Student: The binder covers a patch of its target made mostly of strands: F26, V29, Y33, I46, F47 and V48 give it a greasy face, K31 adds a positive charge, and loop residues S27, N41, T43, M44 and N52 line the edges. The target is a CarD-like/TRCF domain from Clostridia, and the binder is an 86-residue minibinder.
Target sequence: MFSINDTVLYGANGVCRITDICQKEFSGVIKDYYILTPLSNETMTIFVPVNNKLLTNRIKRILSKGEICDLITTASSKPINWIIDDNERKEHYRTILSSGNRLEILNMIRELYIHKQEQLKNGKKMHLSDEQLMKEAERLLYSEFSLVLNIRADEVPKFISSRIN
Starting binder sequence: MTLKEKIREIVKGYNAKVEEIAVELTEEEEEELLSLIKEIVKKRYSDFEIHQKFVKALFKFAAEHDMAVVIQKPKGKNIPPSLSIQ

Co-folded model of the target and the binder:
Amino acid sequence: MFSINDTVLYGANGVCRITDICQKEFSGVIKDYYILTPLSNETMTIFVPVNNKLLTNRIKRILSKGEICDLITTASSKPINWIIDDNERKEHYRTILSSGNRLEILNMIRELYIHKQEQLKNGKKMHLSDEQLMKEAERLLYSEFSLVLNIRADEVPKFISSRIN
Amino acid sequence: MTLKEKIREIVKGYNAKVEEIAVELTEEEEEELLSLIKEIVKKRYSDFEIHQKFVKALFKFAAEHDMAVVIQKPKGKNIPPSLSIQ
């Protein structure tokens, strides 16, 4: 259950504000909606039907500072499970990005980073699609961390590193 | 050919736009959406009427199927907003 002016994470759209909770009518169909606007894109408006549990389950409350620190610690101990098939990996990561599961998103960033370093050792570059997925995961997660920790988004990787070592 | 590609082919000449259909539709839902779009194109509306009806049909379809709609307003003047269904 959410209120107007709550700051939330909504799927792959990242950090959003609930600007309204209201009823809308479209050609005789009346539905209740959460109306969201991403903090990063004020020209975007998202209408989420309140009664669709699949979609409303993608709306997550913003983590606390303590929860972020716990998340970083937990992720640092998880094993890396690289999916070899390109299409399966892309689908897997898209599902993670949509879910709003921060532990899985952080672990996704770790997996992609480690893979990138392995490719560099072999004189190769990471696939462009994997690079794009990593950047999207970073944008989504680091915008929340930036907001909660009150640091710049480009400072988030250093913060994460300092807590792992 | 994907549903999105089919929609693009149908609306290509009518200055109508759907940015993304990001939800997996059942075969019945796909047929319903395509039918709505084809009916708009079959009728002899002006280009402006087709665009308006296309936008309304997408909102109606999304509402009837409990889908989210994303509206992106362009940054420049006189550029129509784009739509996504999730």
How does the starting binder sit on that patch?

Tutor: With one helix and the strand after it. On the helix, F59 and A63 lie against the target's F26, and K60 against S27. In the loop that follows, D66 forms a salt bridge with K31. The strand, V69 to I71, then pairs backbone to backbone with the target's F47 and T45. All of this, structures and outcomes alike, is computed; nothing has been tested in the lab. The starting design is our first baseline.

Student: Assuming the A63R/M67D/Q72H variant were built, would it beat the baseline at binding the target? That changes the helix, the loop and the strand together.

Tutor: Most likely not; it is predicted to fall far short. In the baseline, A63 is a small residue against F26 and V29, M67 lightly brushes F47, P49 and L55, and Q72 hydrogen-bonds to N41 and T43. The model can't place the variant's interface with confidence, so its new contacts are unknown. A likely reason is that R63 and D67 bring bulk and charge to greasy spots, though the three mutations can't be separated.

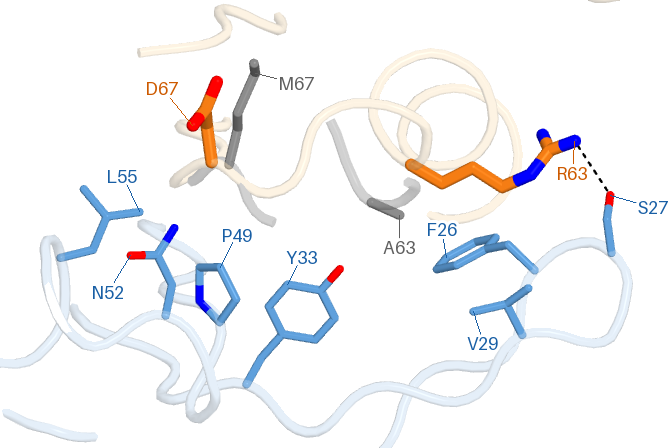
A63R and M67D near target residues F26, V29, P49 and L55, with the old side chains gray, the new ones orange and the target's residues blue. The close-ups each come from a single predicted structure, whose polar contacts are dashed; the text goes by what most predictions agree on, which may be fewer bonds.

Student: Quick question: does F59L/M67E make the binder bind better? One mutation is on the helix, the other in the loop.

Tutor: No, predicted binding gets worse. F59 lies against the target's F26, and M67 is the light contact near F47, P49 and L55. Again the variant's interface isn't placed reliably. E67 puts a negative charge beside nonpolar residues, which may be what hurts, but nothing here isolates it from F59L.

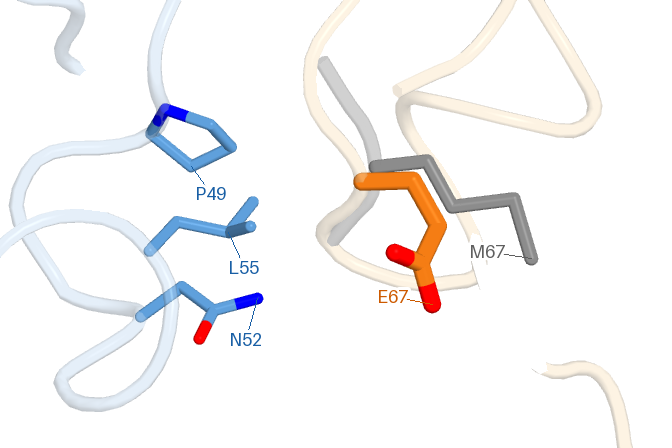
M67E near target residues P49, N52 and L55.

Student: Does K73E undermine what the baseline already does well? K73 sits just past the end of the strand.

Tutor: No, it is predicted to keep pace, so the baseline stays. K73 holds the target's T43 through a backbone-to-backbone hydrogen bond. E73 keeps that bond and also rests against T43. Since the backbone does the work in both, the side chain's charge probably matters little here.

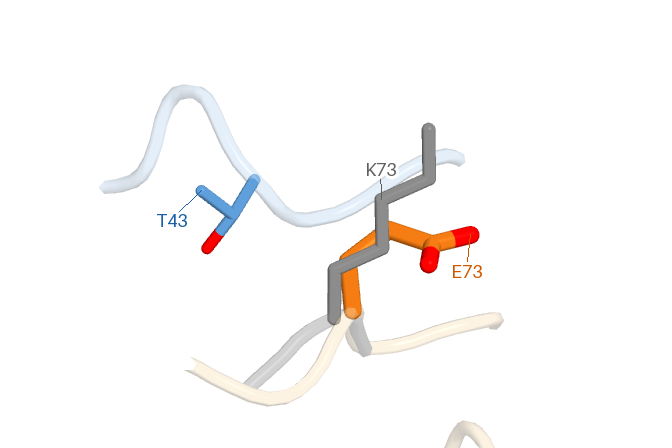
K73E beside target residue T43.

Student: Is binding preserved in the E64D/V69Q variant? E64 is on the helix, V69 at the start of the strand.

Tutor: No, it's predicted to be reduced. In the baseline, E64 touches V29, and V69 pairs with F47 through the backbone. The variant's contacts can't be read with confidence. Q69 puts a polar side chain near F26 and F47, a plausible cost, but E64D came with it and may share the blame.

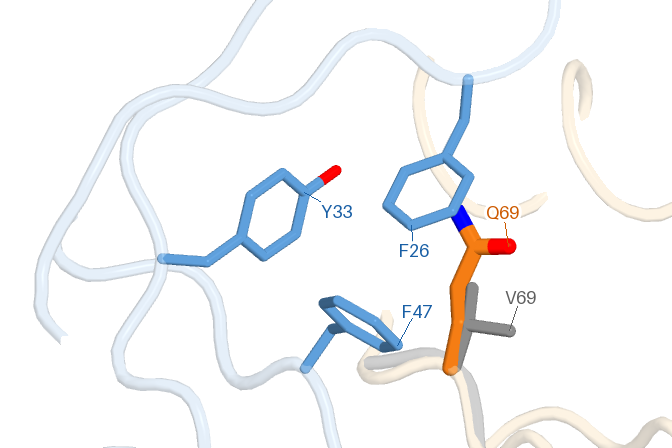
V69Q near target residues F26, Y33 and F47.

Student: Would the F59→H variant, if built, beat the baseline? This is the helix residue against F26.

Tutor: Most likely, yes; it is predicted to be better, and it becomes the new baseline. The contacts only partly explain it. H59 touches F26 more lightly than F59 did, and A63 loses F26 while V70 loses I46. In exchange, V69 now lies against both F26 and F47, and Q86 hydrogen-bonds to N13. Perhaps the smaller ring lets the strand settle closer.

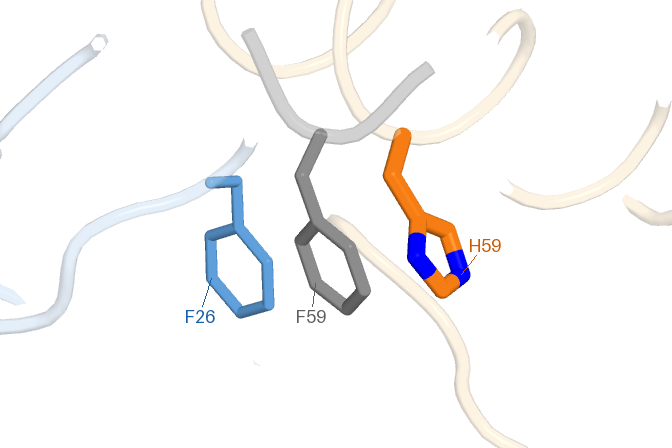
F59H beside target residue F26.

Student: Does H59L/V69I/K73P make the binder bind better than this new baseline?

Tutor: Yes, predicted binding goes up, and this variant is carried forward. L59 makes fuller contact with F26 than H59 did. I69 keeps V69's contacts with F26 and F47, and its backbone pairing with F47. P73 gives up the backbone bond to T43, as proline has no backbone N–H, but still rests against T43. Elsewhere, K56 and A63 gain backbone hydrogen bonds to S27 and K31. More nonpolar surface facing F26 and F47 is a reasonable explanation, but the credit belongs to the set.

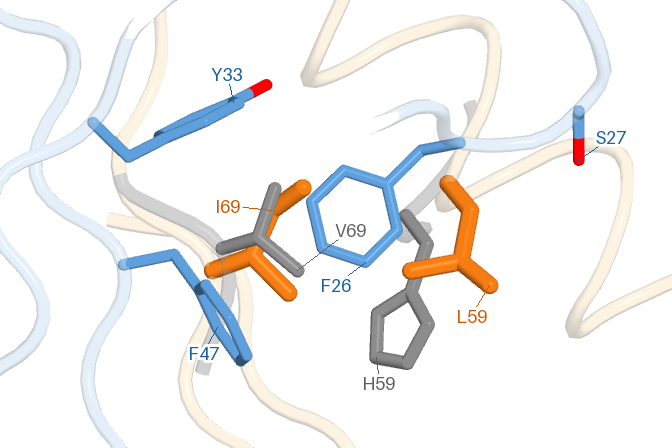
H59L and V69I near target residues F26, S27, Y33 and F47.

Student: Does K60L/A68K undermine what the baseline does well? K60 is on the helix, and A68 opens the strand.

Tutor: Yes, badly, by the prediction. L60 still sits against S27, as K60 did. A68 lightly touches a crowded, mostly nonpolar pocket of Y10, F47, V48, P49 and L55, while K68 presses on Y10 and I46. A long, charged side chain seems a poor fit there, which makes A68K the likelier culprit, though not a proven one.

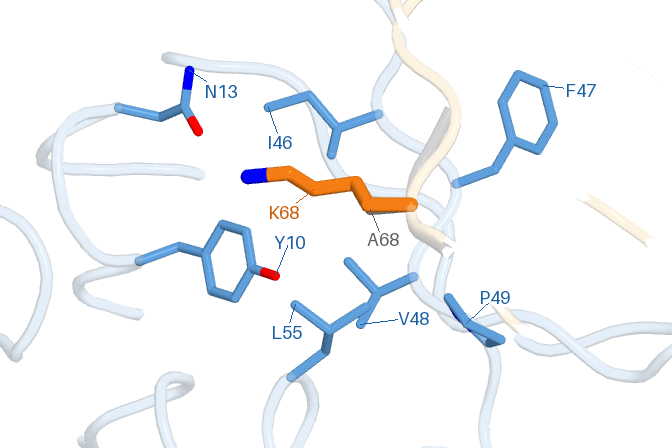
A68K near target residues Y10, I46, F47, V48, P49 and L55.

Student: Is binding preserved in the A63V/A68W/V70N variant?

Tutor: No, it's predicted to be far weaker. A63 lies against V29 and bonds to K31 through its backbone, A68 sits in that same pocket, and V70 rests against M44 and I46. None of the replacements has a reliably placed contact. W68 may simply be too big for the pocket, and N70 swaps a nonpolar side chain for a polar one; which matters more is unresolved.

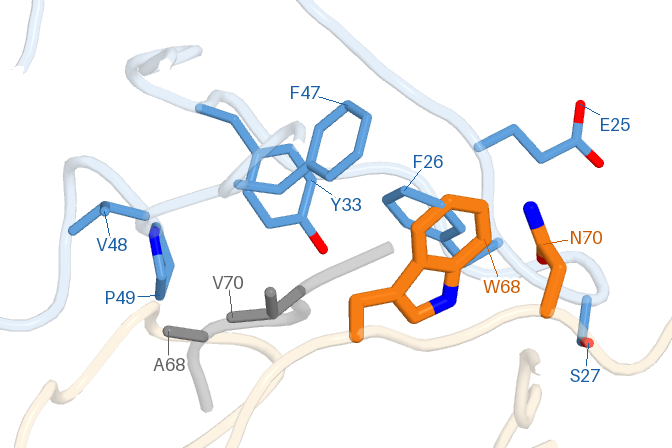
A68W and V70N laid onto the earlier design's pose, near target residues F26, Y33, F47, V48 and P49.

Student: Suppose the E24K/K56A variant were built. Would it beat the baseline? E24 is in a loop, K56 on the helix.

Tutor: Probably not; they're predicted to be even, and the baseline stays. E24 sits near the target's E91, two negative charges close together. K24 removes that clash but finds no steady partner. A56 keeps the hydrogen bond to S27, because the binder's backbone makes it. That suggests K56's side chain adds little.

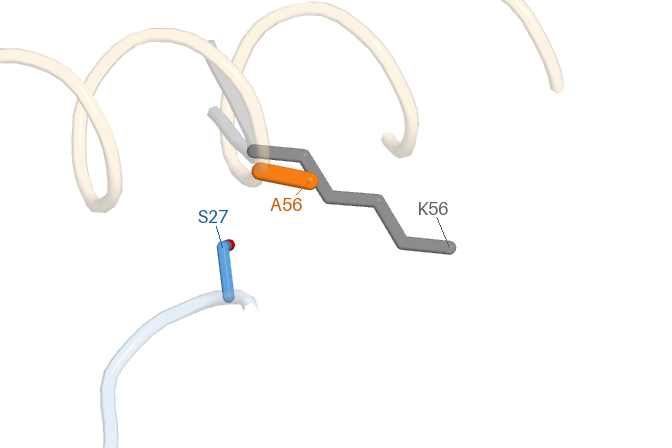
K56A beside target residue S27.

Student: Quick one: does A63V/M67K/I71F improve binding?

Tutor: No, it is predicted to bind worse, even though the contact list looks healthy. V63 adds F26 to A63's contacts, and F71 keeps I71's hold on F47 and its backbone pairing with T45. K67 only grazes P49 and L55, losing M67's touch on F47. E24 even gains a salt bridge with R58, while K56 loses its bond to S27. The contacts don't settle the cause; extra bulk at 63 and 71 may strain the fit.

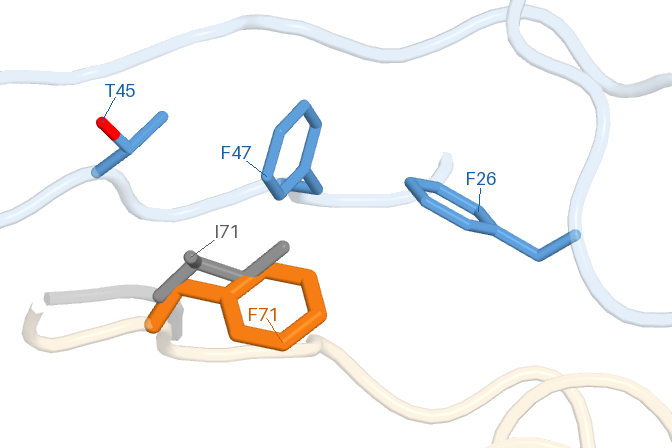
I71F near target residues F26, T45 and F47.

Student: Does L59N/A68R undermine the baseline's strengths?

Tutor: Yes, the predicted loss is large. L59 covers F26, and A68 sits in its mostly nonpolar pocket. The new contacts can't be placed with confidence. Both mutations put polar or charged groups where the baseline has nonpolar ones, a likely reason, but their shares can't be split.

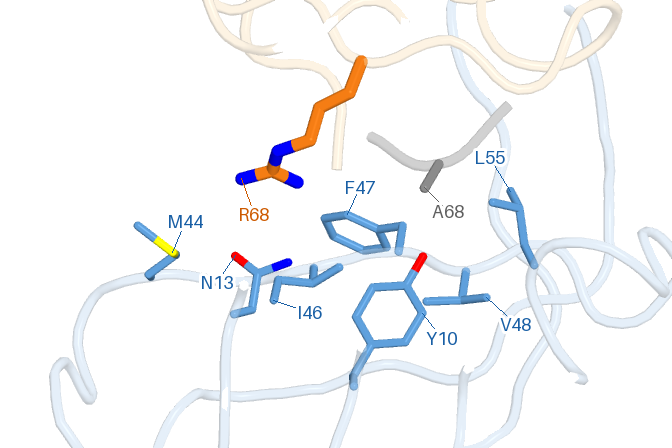
A68R laid onto the earlier design's pose, near target residues Y10, I46, F47, V48 and L55.

Student: Is binding preserved with E24Q/L59R?

Tutor: No, it's predicted to be reduced. Q24 removes the like charge near E91 and still touches it lightly. R59 still lies against F26, as L59 does, but A63 loses its backbone bond to K31. Arginine's charge probably suits this greasy spot less well than leucine, though E24Q isn't ruled out as a contributor.

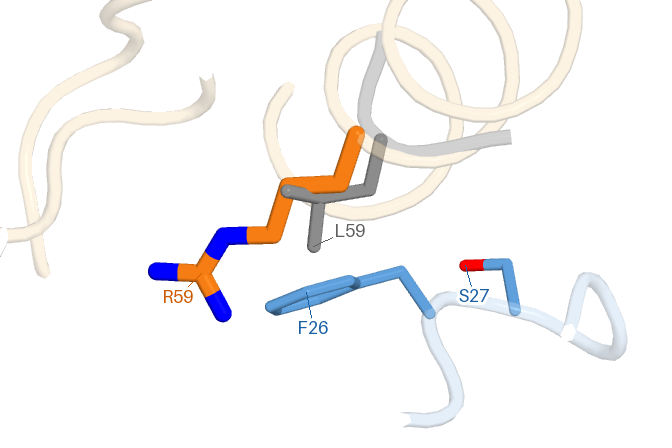
L59R near target residues F26 and S27.

Student: Would D66R/A68V beat the baseline if built? D66 is the loop residue facing K31.

Tutor: Most likely not; it is predicted to fall far short. D66 forms a salt bridge with K31 and also holds N52, partly through a backbone hydrogen bond. R66 would set positive against positive, a strong candidate for the damage. The variant's own contacts aren't reliably placed, and A68V's part is unknown.

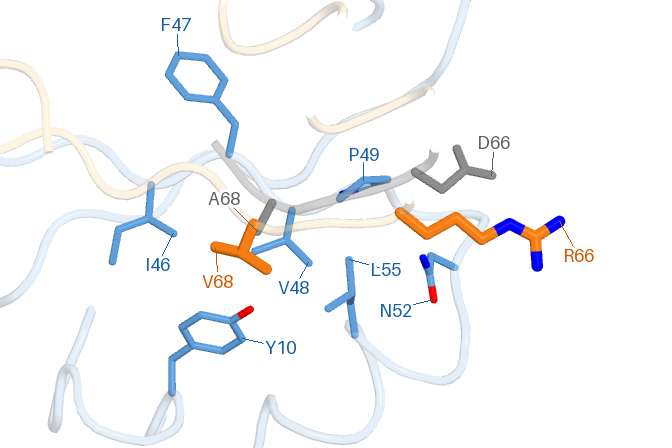
D66R and A68V near target residues Y10, F47, V48, P49, N52 and L55.

Student: Does L59→F help? It restores the starting design's residue.

Tutor: No, predicted binding gets worse, and this time the mutation stands alone. F59 touches F26 just as L59 does, so the contacts don't explain the drop. Phenylalanine's larger, flatter side chain may fit less well against F26 in this version of the binder.

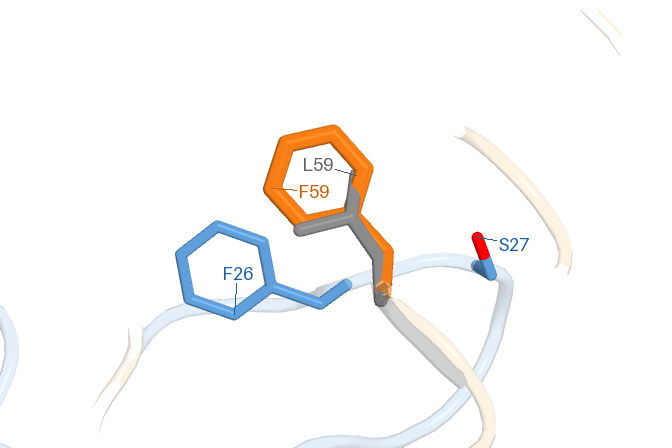
L59F near target residues F26 and S27.

Student: Does I71→M undermine what the baseline does well? I71 is in the middle of the strand.

Tutor: Yes, it is predicted to weaken binding, again as a single mutation. M71 keeps the contact with F47 and the backbone pairing with T45, and even adds F26. An extra contact isn't automatically a gain: methionine is more flexible than isoleucine, and holding it still may cost something.

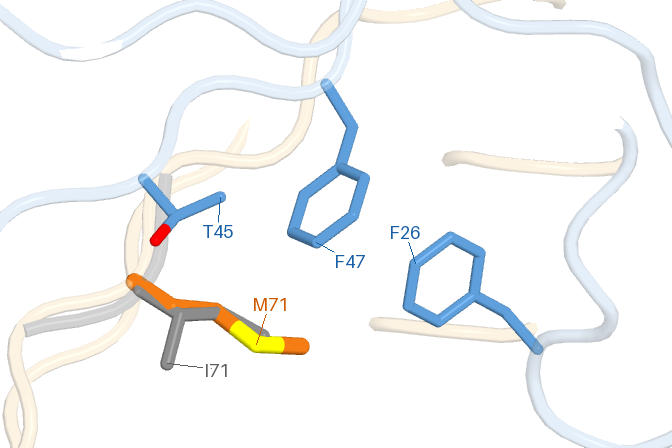
I71M near target residues F26, T45 and F47.

Student: Is binding preserved in the K60Y/Q72E variant? One mutation is on the helix, the other near the strand's end.

Tutor: Preserved and improved, by the prediction, so this becomes the new baseline. K60 sits against S27; Y60 turns to V29 instead, perhaps a better match for an aromatic ring. E72 keeps Q72's hydrogen bond to N41 but gives up T43 and M44. D66 also gains contact with P49. Y60 looks like the likelier source of the gain, but the two weren't tried apart.

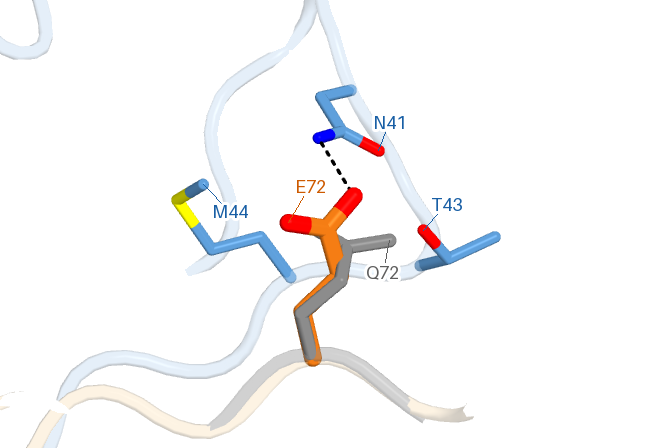
Q72E near target residues N41, T43 and M44.

Student: And if the E64K/V70Y/E72D variant were built, would it beat that one?

Tutor: Probably not; they're predicted to be even, so the baseline stays. K64 brushes V29 and K31 just as E64 does. Y70 trades M44 for N13, with a hydrogen bond, and keeps I46. D72 holds N41 and regains T43 and M44. These added contacts bring no net predicted gain, and the contacts don't say why.

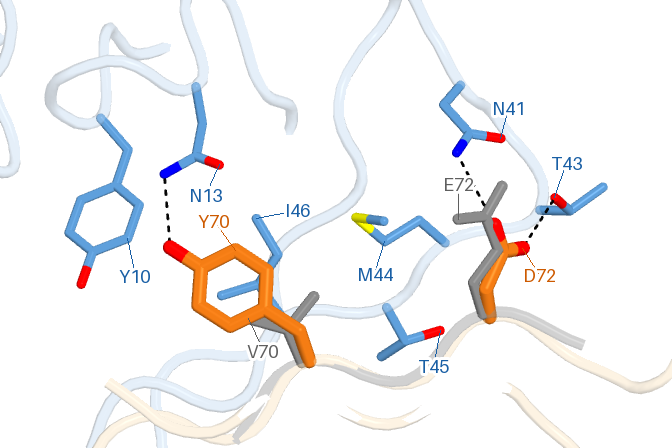
V70Y and E72D near target residues N13, N41, T43, M44 and I46.

Student: So which design ends up best?

Tutor: The K60Y/Q72E variant, which also carries L59, I69 and P73. It is predicted to bind far better than the starting design.
Final binder sequence: MTLKEKIREIVKGYNAKVEEIAVELTEEEEEELLSLIKEIVKKRYSDFEIHQKFVKALLYFAAEHDMAIVIEPPKGKNIPPSLSIQ

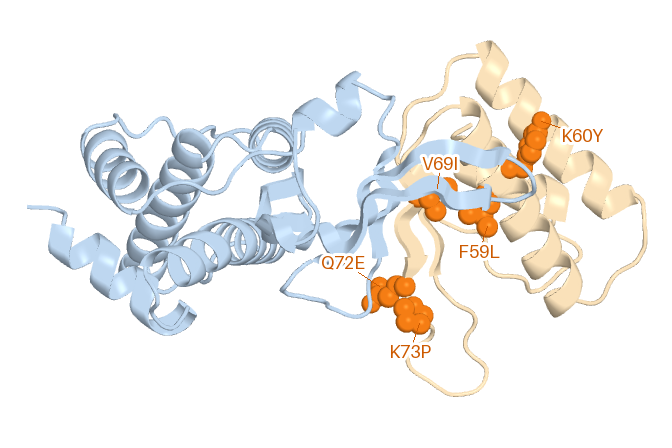
The whole final complex, with the target pale blue, the binder pale orange and the side chains that differ from the start as orange spheres.

Student: What does this target want from a binder?

Tutor: The predictions favor a nonpolar helix face against F26 and V29. At 59, leucine does best in the later design: phenylalanine alone is worse, and the variants with arginine or asparagine also lose. Position 60 seems to welcome tyrosine near V29, though it arrived with Q72E. At 63, small alanine is the safe choice, since the variants with arginine or valine all fall short.

In the loop, keep a negative charge at 66 to meet K31. Position 67 is best left as methionine; every variant that charges it loses, always in company.

On the strand, isoleucine suits 69 and 71, lying against F47 while the backbone pairs with the target's strand. Methionine at 71 is worse by itself. Keep 68 as alanine: lysine, tryptophan, arginine and valine all appear in variants that do far worse, though never alone. At 72, a side chain that can hydrogen-bond to N41 works, and glutamate and aspartate both appear in good designs. Position 73 is tolerant, with lysine and glutamate about even and proline part of an improved set.

Above all, avoid putting charge or bulk into the greasy center, and don't judge a mutation by its number of contacts: several variants keep or add contacts and are still predicted to bind worse.